A protein surface that mixes hydrophobic side chains, acidic groups and exposed backbone poses a chemical problem: a binder must cover the nonpolar parts while compensating the polar ones for the water they lose. Here the surface is a patch of helices and loops on a YciI family protein from Shewanella, and the binder is an antibody Fv.

The target sequence is: MTQYIISYLGGDKPASAEEGKRHFAQYQQWLASLGDAVIAAMVPYKNSHTVSRDGVSTGSQVDMTGHTIVQAESIEQAIEIAKSCPFLAINGRLNIAEMVVI

The starting heavy and light chains are: VH: QVQLVQSGAEVKKPGASVKVSCKASGYIFIESIMHWVRQAPGQRPEWMGWILVAVGEPKYSQKFQDRVNLTRDTSASTVFMELINLRFEDTAIYYCIRQYKGMPWGQGTLVTVSS VL: EIVLTQSPLSLPVTLGQPASISCRSSQDLKQSFGYNLLNWFQQRPGQSPRRLIYKASSRDSGVPDRFSGSGSGTDFTLRISRVEAEDIGVYYCMQQIQLPLTFGQGTRLEIK

Structure prediction before any mutation:
Amino acid sequence: MTQYIISYLGGDKPASAEEGKRHFAQYQQWLASLGDAVIAAMVPYKNSHTVSRDGVSTGSQVDMTGHTIVQAESIEQAIEIAKSCPFLAINGRLNIAEMVVI
Amino acid sequence: QVQLVQSGAEVKKPGASVKVSCKASGYIFIESIMHWVRQAPGQRPEWMGWILVAVGEPKYSQKFQDRVNLTRDTSASTVFMELINLRFEDTAIYYCIRQYKGMPWGQGTLVTVSS
Amino acid sequence: EIVLTQSPLSLPVTLGQPASISCRSSQDLKQSFGYNLLNWFQQRPGQSPRRLIYKASSRDSGVPDRFSGSGSGTDFTLRISRVEAEDIGVYYCMQQIQLPLTFGQGTRLEIK
């Protein structure tokens, strides 16, 4: 089975602490439903910086805020896993990439 | 190889609290999901909660949410389960479990509540 | 929460003979992309549980091929094709499709 990185991009800030707890509970149920497929659960980022020839700026151009790594039989299966993620319901986007062994 | 090593057995009186540790090795600790389950003598295992180690955010079963606290120390690769206001029926073996291939369990920690 | 019901609760067997254990779920355990998130654990006397089967029918590494799992949706079976003395213990099913995780009552496998 191949590993796929799922990168969290954007997503709305919750309107209240109560709404944030409710969304996070749905997210935890999604993680539970992945069983053994979860390789890295959720690794959030802070203090993001972009470094280029032109210098250093804060943040990520694609608003990357964290990742999950899953094991799946194919990219098609990894996409199906991502489609069920509650992060999409808060206007988040998910980038899915196959992790290769070199 | 993954190893989950728990703290030793404890004897407590009703009304006291207990904190069980689970030290992890053999994998990247902050990526993990760690469950806590208990098993009373002769009974099925009972899920108490889990913790997402990177964020430190727990989720508890409704039965335990007022009495259980799950935490972690990333520098020590250790998760903790604290149960307060102990009762006789809390006598059980407490296990930590990594949600990963094989679902490895710690060796268990016997907590005995007696007067 | 999802209730798992095992049968039988006590299973006396003769060494070398097959054994079958049933687990019935109060809710469908099939996830959206097709896997049945039902696990089987073996607990030998005095030991931590060890997972034998995941996704209803997949054997964990190092589990003897005499153990097999089958079933879908709400009905699942663990089968031991030829019981050996080391197989004595309690067997639990566990669902992993939603929190809280829940276990069956256990099936105690004993030698006649």

Residues are numbered sequentially along each chain, not by an antibody scheme. All structures are computer models, and effects on binding are predicted from them rather than measured. The starting design serves as the running best until a variant improves on it.

The first variant changes heavy glutamate 31 to arginine, heavy isoleucine 33 to leucine, heavy alanine 54 to isoleucine and light leucine 99 to threonine. The original heavy residues lie along the target loop from Ala40 to Pro44, while light Leu99 rests on target Gln29 and Ala32. The calculation strongly disfavors the combination. No reliable bound arrangement emerges, and no single replacement can be blamed.

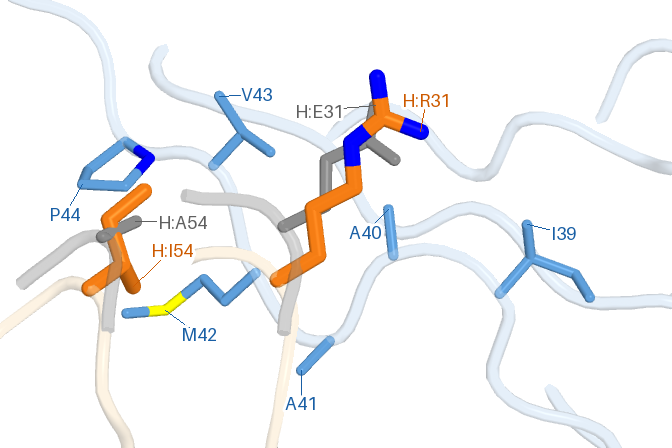
Heavy glutamate 31 to arginine and alanine 54 to isoleucine beside target Ile39 to Pro44, with old side chains gray, new ones orange and target residues blue. These views use one predicted model apiece and draw its polar contacts as dashes; some don't hold up in repeat predictions, and the text doesn't count them.

Light leucine 37 to serine shortens a side chain that lies against target Ser33. The modelled interaction is essentially unchanged. Serine only grazes that residue, and light Tyr35 loses its hydrogen bond to target Glu73, but heavy Gln99 and light Gln96 gain bonds to the backbone of target Ala32, which may compensate. Leucine stays.

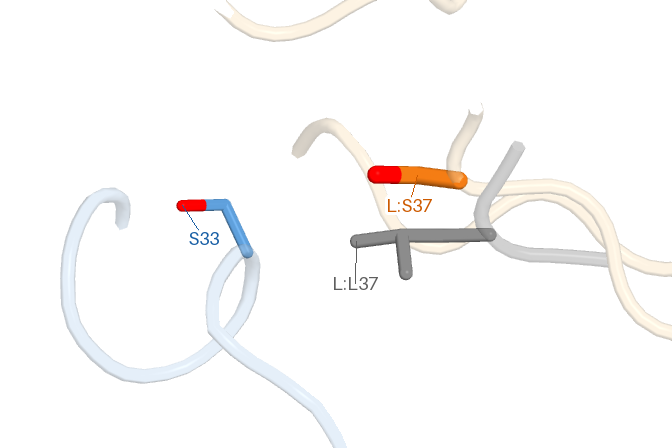
Light leucine 37 to serine beside target Ser33.

Light tyrosine 54 to arginine alters a framework residue at the fringe of target Asp36. The calculation shows no preference, so tyrosine is retained. Arginine also makes only marginal contact, perhaps too little for its complementary charge to matter.

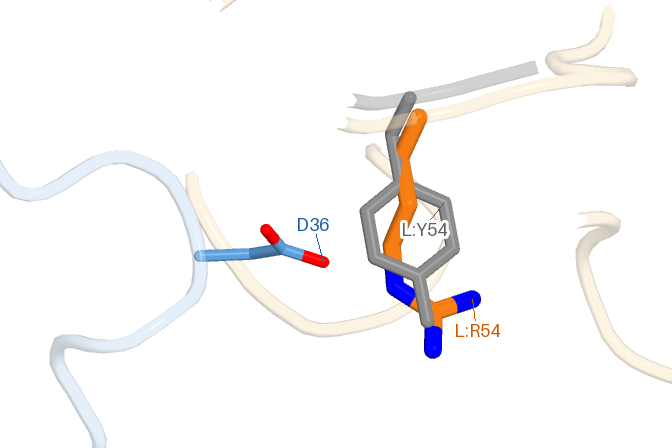
Light tyrosine 54 to arginine near target Asp36.

The next variant combines heavy glycine 102 to serine with light glutamine 31 to aspartate, light tyrosine 35 to phenylalanine and light tyrosine 54 to threonine. Light Gln31 hydrogen-bonds to the backbone of target Ser33, and light Tyr35 to target Glu73 and Gln77; the other two skim target Asp36. The modelled interaction gets weaker. Light Asp31 finds no stable partner, and light Phe35 touches target Gln77 without hydrogen bonding. The lost bonds are a plausible cause, although the replacements cannot be separated.

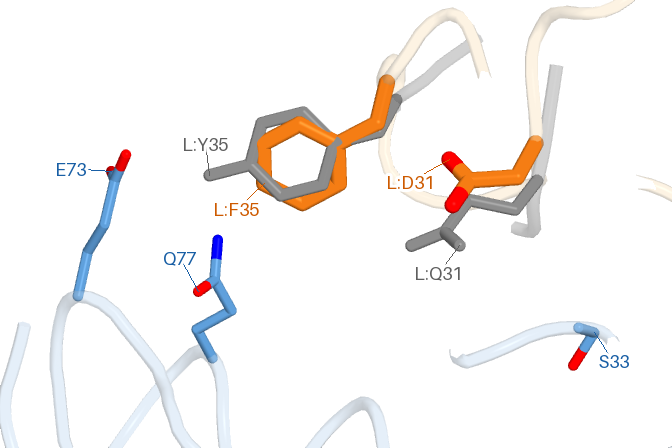
Light tyrosine 35 to phenylalanine and glutamine 31 to aspartate, with target Ser33, Glu73 and Gln77.

Light leucine 99 to glutamine changes a residue that contacts target Gln29 and Ala32 and bonds to the former through its own backbone. The modelled interaction holds about level. Glutamine keeps only the contact with target Ala32, suggesting that the others contribute little here. The replacement is not kept.

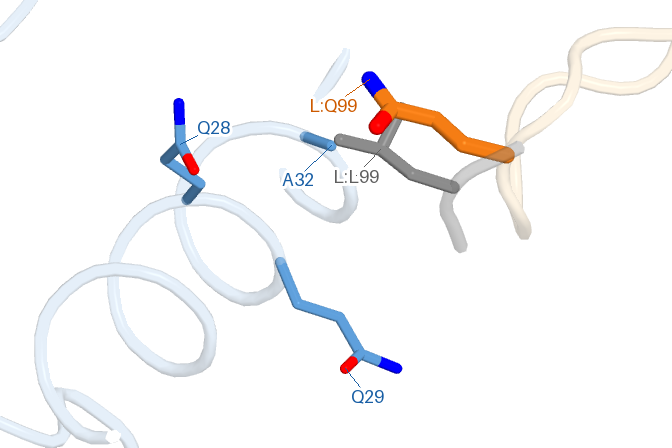
Light leucine 99 to glutamine, with target Gln28, Gln29 and Ala32.

Heavy leucine 52 to alanine and heavy glycine 102 to serine come together with light phenylalanine 33 to methionine and light glutamine 96 to tyrosine. Heavy Leu52 covers target Phe24 and Leu31, light Phe33 meets target Leu34, Gln77 and Ile81, and the others lie by target Gly35 and Asp36. This variant is strongly disfavored by the calculation and cannot be placed confidently on the target. Disturbing both hydrophobic patches may be responsible, but that remains conjecture.

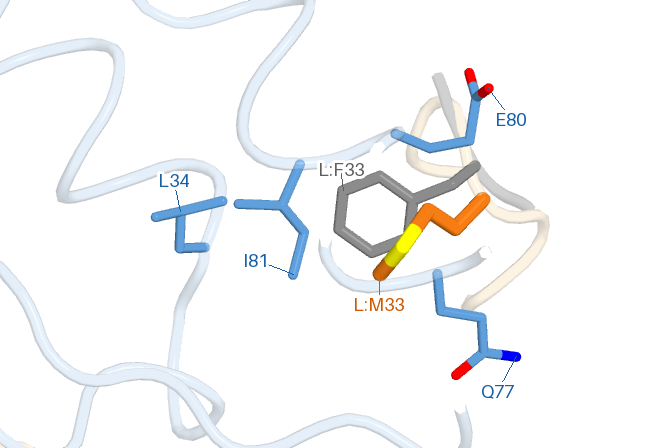
Light phenylalanine 33 to methionine, with target Leu34, Gln77, Glu80 and Ile81.

Heavy glutamate 31 to tyrosine acts on a CDR-H1 residue that touches target Ala40 and forms a backbone-to-backbone hydrogen bond with target Ala41. The modelled interaction gets stronger, and this variant becomes the running best. Tyrosine preserves those contacts and also reaches target Ile39, Val43 and Ile69. An aromatic ring probably suits this aliphatic patch better than a carboxylate, which is costly to remove from water.

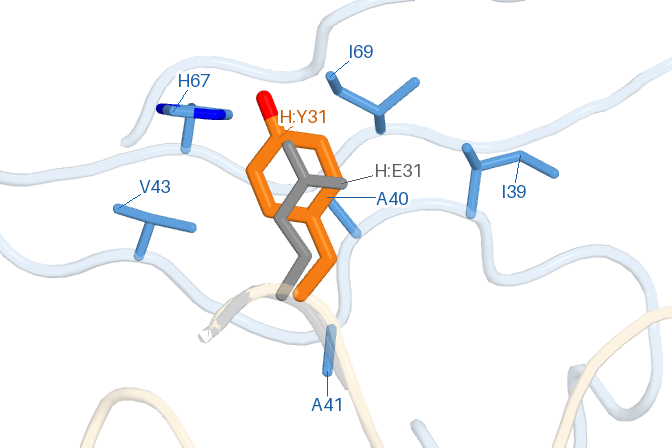
Heavy glutamate 31 to tyrosine among target Ile39, Ala40, Ala41, Val43 and Ile69.

Heavy tyrosine 31 to valine puts a small hydrophobic group in place of the ring spanning that patch. The calculation disfavors it. Valine retains target Ala40 and the backbone bond but misses target Ile39, Val43 and Ile69, so reach appears to matter as well as nonpolar character.

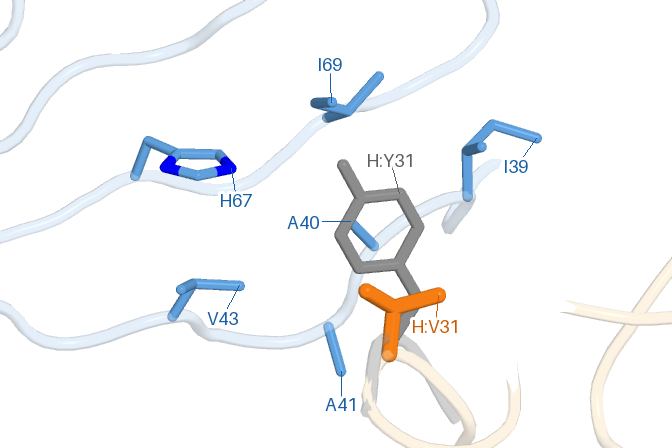
Heavy tyrosine 31 to valine, with target Ile39, Ala40, Val43 and Ile69.

Heavy leucine 52 to phenylalanine enlarges the CDR-H2 side chain lying on target Phe24 and Leu31. The result is a weaker modelled interaction. The ring adds contacts with target Tyr27 and Gln28, while heavy Tyr31 loses target Ile39. Extra bulk may shift the neighboring loop; touching more residues need not mean fitting better.

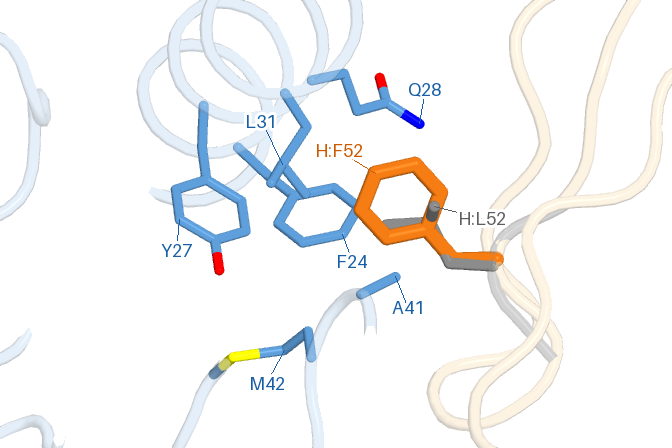
Heavy leucine 52 to phenylalanine, with target Phe24, Tyr27, Gln28 and Leu31.

Another variant changes heavy leucine 52 to isoleucine, heavy tyrosine 100 to glycine, light phenylalanine 33 to tyrosine and light isoleucine 97 to leucine. Beforehand, heavy Leu52 contacts target Phe24 and Leu31, and light Phe33 target Leu34 and Ile81; the other two hardly reach the target. The calculation favors the set, and all four enter the running best. Heavy Ile52 keeps only target Leu31, light Tyr33 keeps the old ring's partners, and heavy Gly100 and light Leu97 remain peripheral. Light Tyr54 now settles against target Asp36. These modest shifts do not explain the gain or identify its source.

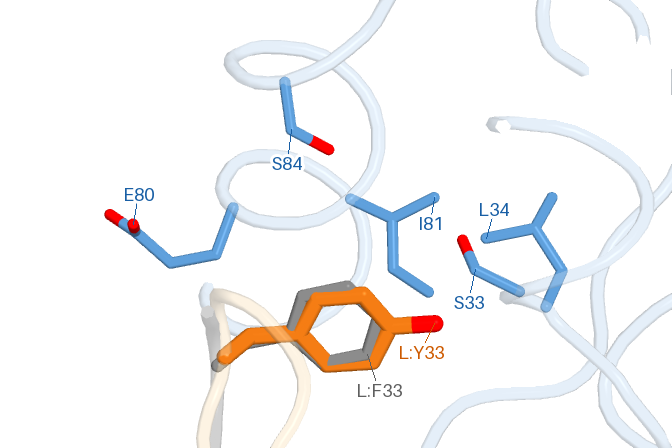
Light phenylalanine 33 to tyrosine, with target Ser33, Leu34, Glu80, Ile81 and Ser84.

Heavy isoleucine 33 to arginine introduces a charge where the old side chain touches target Leu31 and Ala41. The modelled interaction strengthens, and arginine is carried forward. It keeps both partners, adds target Val38, and hydrogen-bonds to the backbone of target Leu31 and Gly35. Nearby, heavy Gln99 switches its bond from target Gly35 to Asp36, while heavy Tyr31 and light Tyr54 ease away from target Ile69 and Asp36, respectively. Arginine likely fits because its aliphatic stem covers nonpolar surface while its tip satisfies backbone carbonyls.

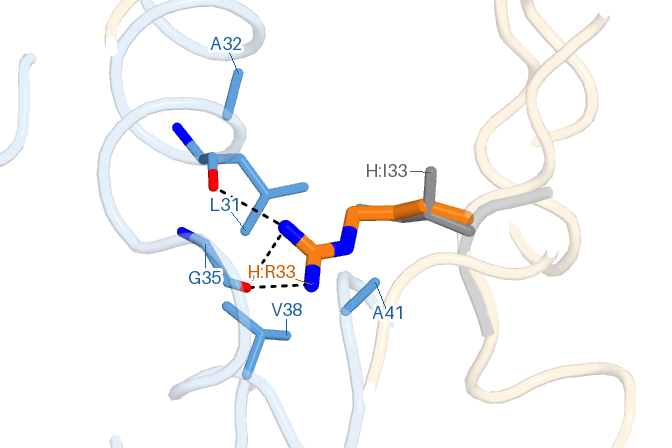
Heavy isoleucine 33 to arginine, with target Leu31, Gly35, Val38 and Ala41.

Heavy tyrosine 31 to threonine replaces the ring now resting on target Ile39, Ala40 and Val43. The variant is disfavored by the calculation. Like valine, threonine keeps just target Ala40 and the backbone bond to target Ala41, again suggesting that a short side chain leaves the patch uncovered.

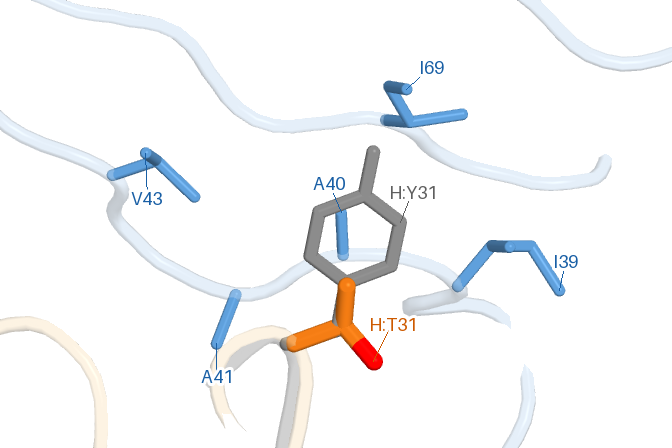
Heavy tyrosine 31 to threonine, with target Ile39, Ala40, Ala41 and Val43.

Heavy tyrosine 31 to leucine, heavy arginine 33 to leucine, heavy glycine 100 to lysine and light leucine 99 to threonine are made together. The first two old residues engage target Leu31 and the loop from Gly35 to Val43, the glycine borders target Asp36, and the leucine meets target Gln29 and Ala32. The modelled interaction becomes far weaker, with no dependable structure to inspect. Leucine cannot supply arginine's side-chain hydrogen bonds, but that is only one possible cause.

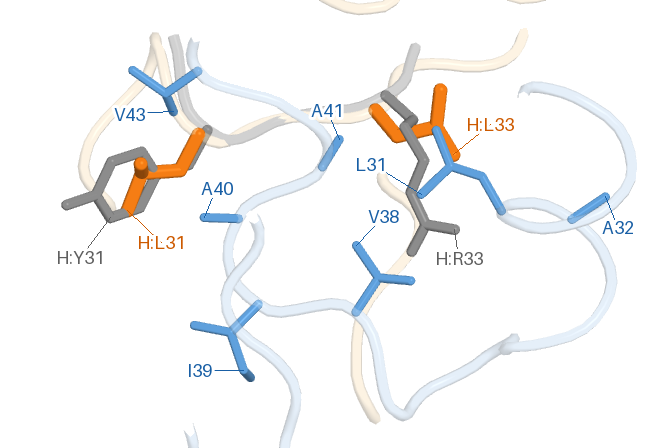
Heavy tyrosine 31 to leucine and arginine 33 to leucine, with target Leu31, Val38, Ile39, Ala41 and Val43.

Light glutamine 98 to leucine alters a residue that just brushes target Gln29. The calculation is indifferent, and glutamine stays. Leucine sits more closely against that residue, but a nonpolar contact with a polar side chain probably offers little.

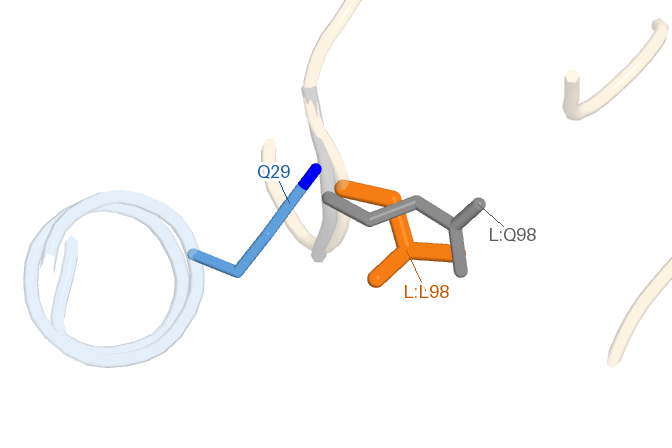
Light glutamine 98 to leucine beside target Gln29.

Heavy isoleucine 52 to leucine restores the starting residue at a position touching target Leu31. The modelled interaction stays about the same, so isoleucine remains. Leucine regains target Phe24, heavy Arg33 loses its packing against target Leu31, and light Gln96 takes over from heavy Gln99 in bonding to target Asp36. The isomers seem interchangeable here, which suggests that the earlier joint gain did not come from isoleucine alone.

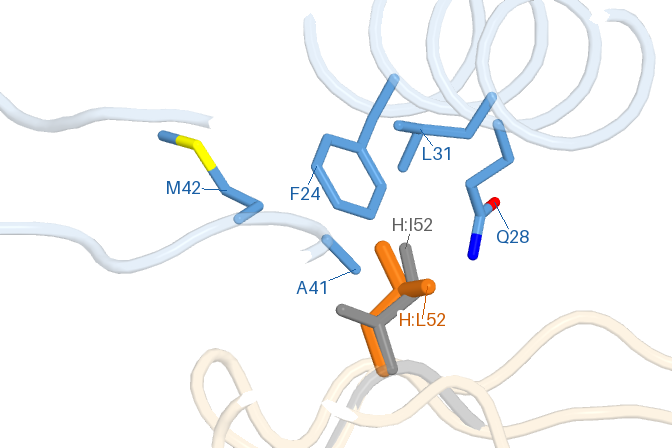
Heavy isoleucine 52 to leucine, with target Phe24, Gln28 and Leu31.

Heavy isoleucine 52 to threonine makes the same neighbor of target Leu31 smaller and more polar. The calculation disfavors this by a wide margin. Threonine only skims target Phe24, Gln28 and Leu31, and probably leaves a hydrophobic space underfilled while bringing a hydroxyl into it.

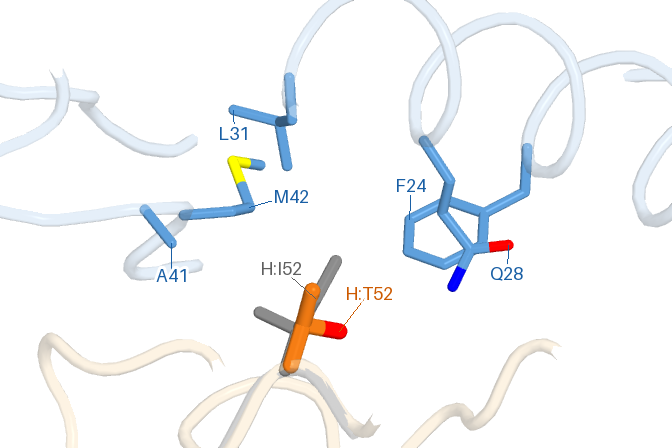
Heavy isoleucine 52 to threonine, with target Phe24, Gln28 and Leu31.

Light tyrosine 35 to threonine shortens the CDR-L1 residue that hydrogen-bonds to target Glu73 and Gln77 and leans on the latter. The modelled interaction gets much weaker. Threonine makes no lasting contact, and light Gln31, light Tyr33 and heavy Tyr31 lose their holds on target Ser33, Leu34 and Ile39, respectively. A hydroxyl here apparently needs the ring's length to reach its partners.

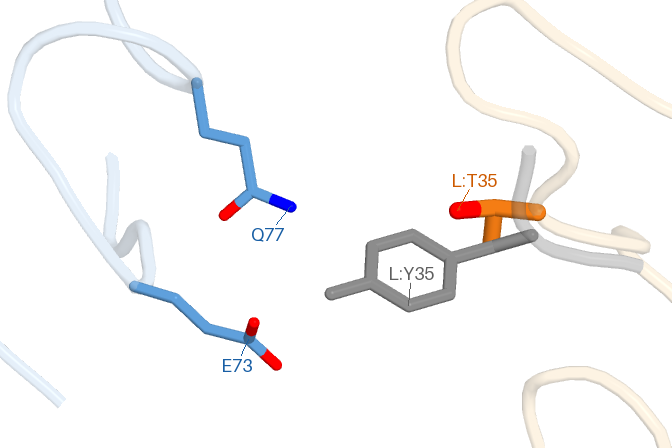
Light tyrosine 35 to threonine, with target Glu73 and Gln77.

Heavy tyrosine 31 to threonine is combined with heavy alanine 54 to serine, heavy glycine 100 to threonine and light tyrosine 54 to histidine. Heavy Tyr31 covers target Ile39, Ala40 and Val43, heavy Ala54 grazes target Met42 to Pro44, and the others border target Asp36. The calculation disfavors the variant. Heavy Ser54 gains a hydrogen bond to the backbone of target Met42, but heavy Thr31 gives up target Ile39 and Val43, and the other two stay marginal. Since heavy Thr31 is disfavored alone, it is a likely contributor.

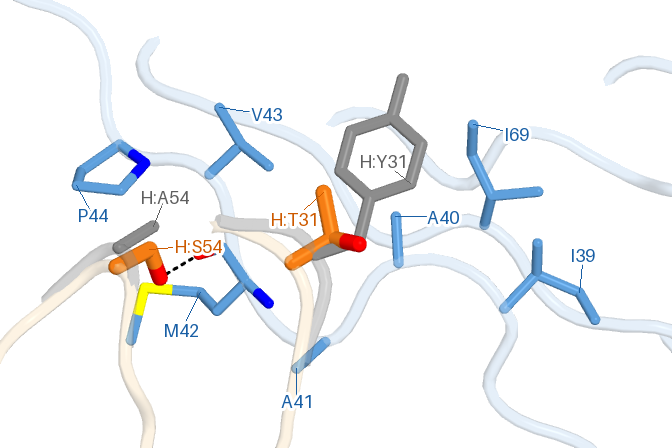
Heavy tyrosine 31 to threonine and alanine 54 to serine, with target Ile39 to Pro44 and Ile69.

The overall best design carries heavy Tyr31, Arg33, Ile52 and Gly100 with light Tyr33 and Leu97. The calculation favors it greatly over the start, and its interface is predicted with confidence.

Its sequences are: VH: QVQLVQSGAEVKKPGASVKVSCKASGYIFIYSRMHWVRQAPGQRPEWMGWIIVAVGEPKYSQKFQDRVNLTRDTSASTVFMELINLRFEDTAIYYCIRQGKGMPWGQGTLVTVSS VL: EIVLTQSPLSLPVTLGQPASISCRSSQDLKQSYGYNLLNWFQQRPGQSPRRLIYKASSRDSGVPDRFSGSGSGTDFTLRISRVEAEDIGVYYCMQQLQLPLTFGQGTRLEIK

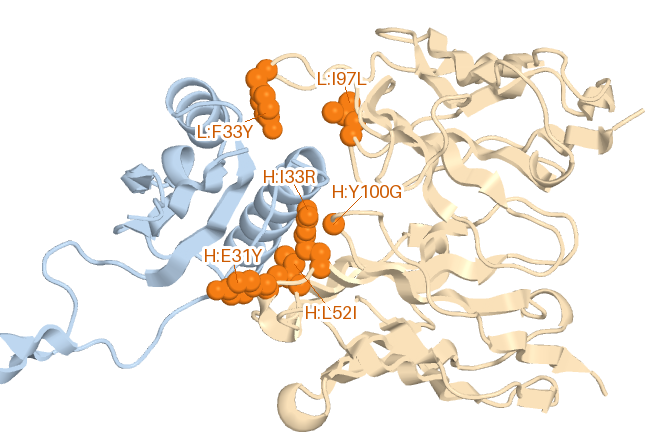
The whole final complex, with the target pale blue, the binder pale orange and side chains that differ from the start as orange spheres.

Against this target, the predictions favor side chains that fit the nonpolar patches and reach the polar groups beside them. On the heavy chain, that means a large aromatic residue at 31 to cover target Ile39, Ala40 and Val43, arginine at 33 to bond to the backbone of target Leu31 and Gly35, and isoleucine or leucine at 52 against target Leu31. On the light chain, it means tyrosine at 35 to reach target Glu73 and Gln77. The model also places light Tyr33 on target Leu34 and Ile81, heavy Trp50 on target Gln28, Leu31 and Ala32, and light Arg51 in a salt bridge with target Asp36, although no variant isolates their contributions.

The single replacements at light 37, 54, 98 and 99 make little predicted difference. What the predictions disfavor is a short side chain at heavy 31 or light 35, and either a bulky ring or a small polar residue at heavy 52.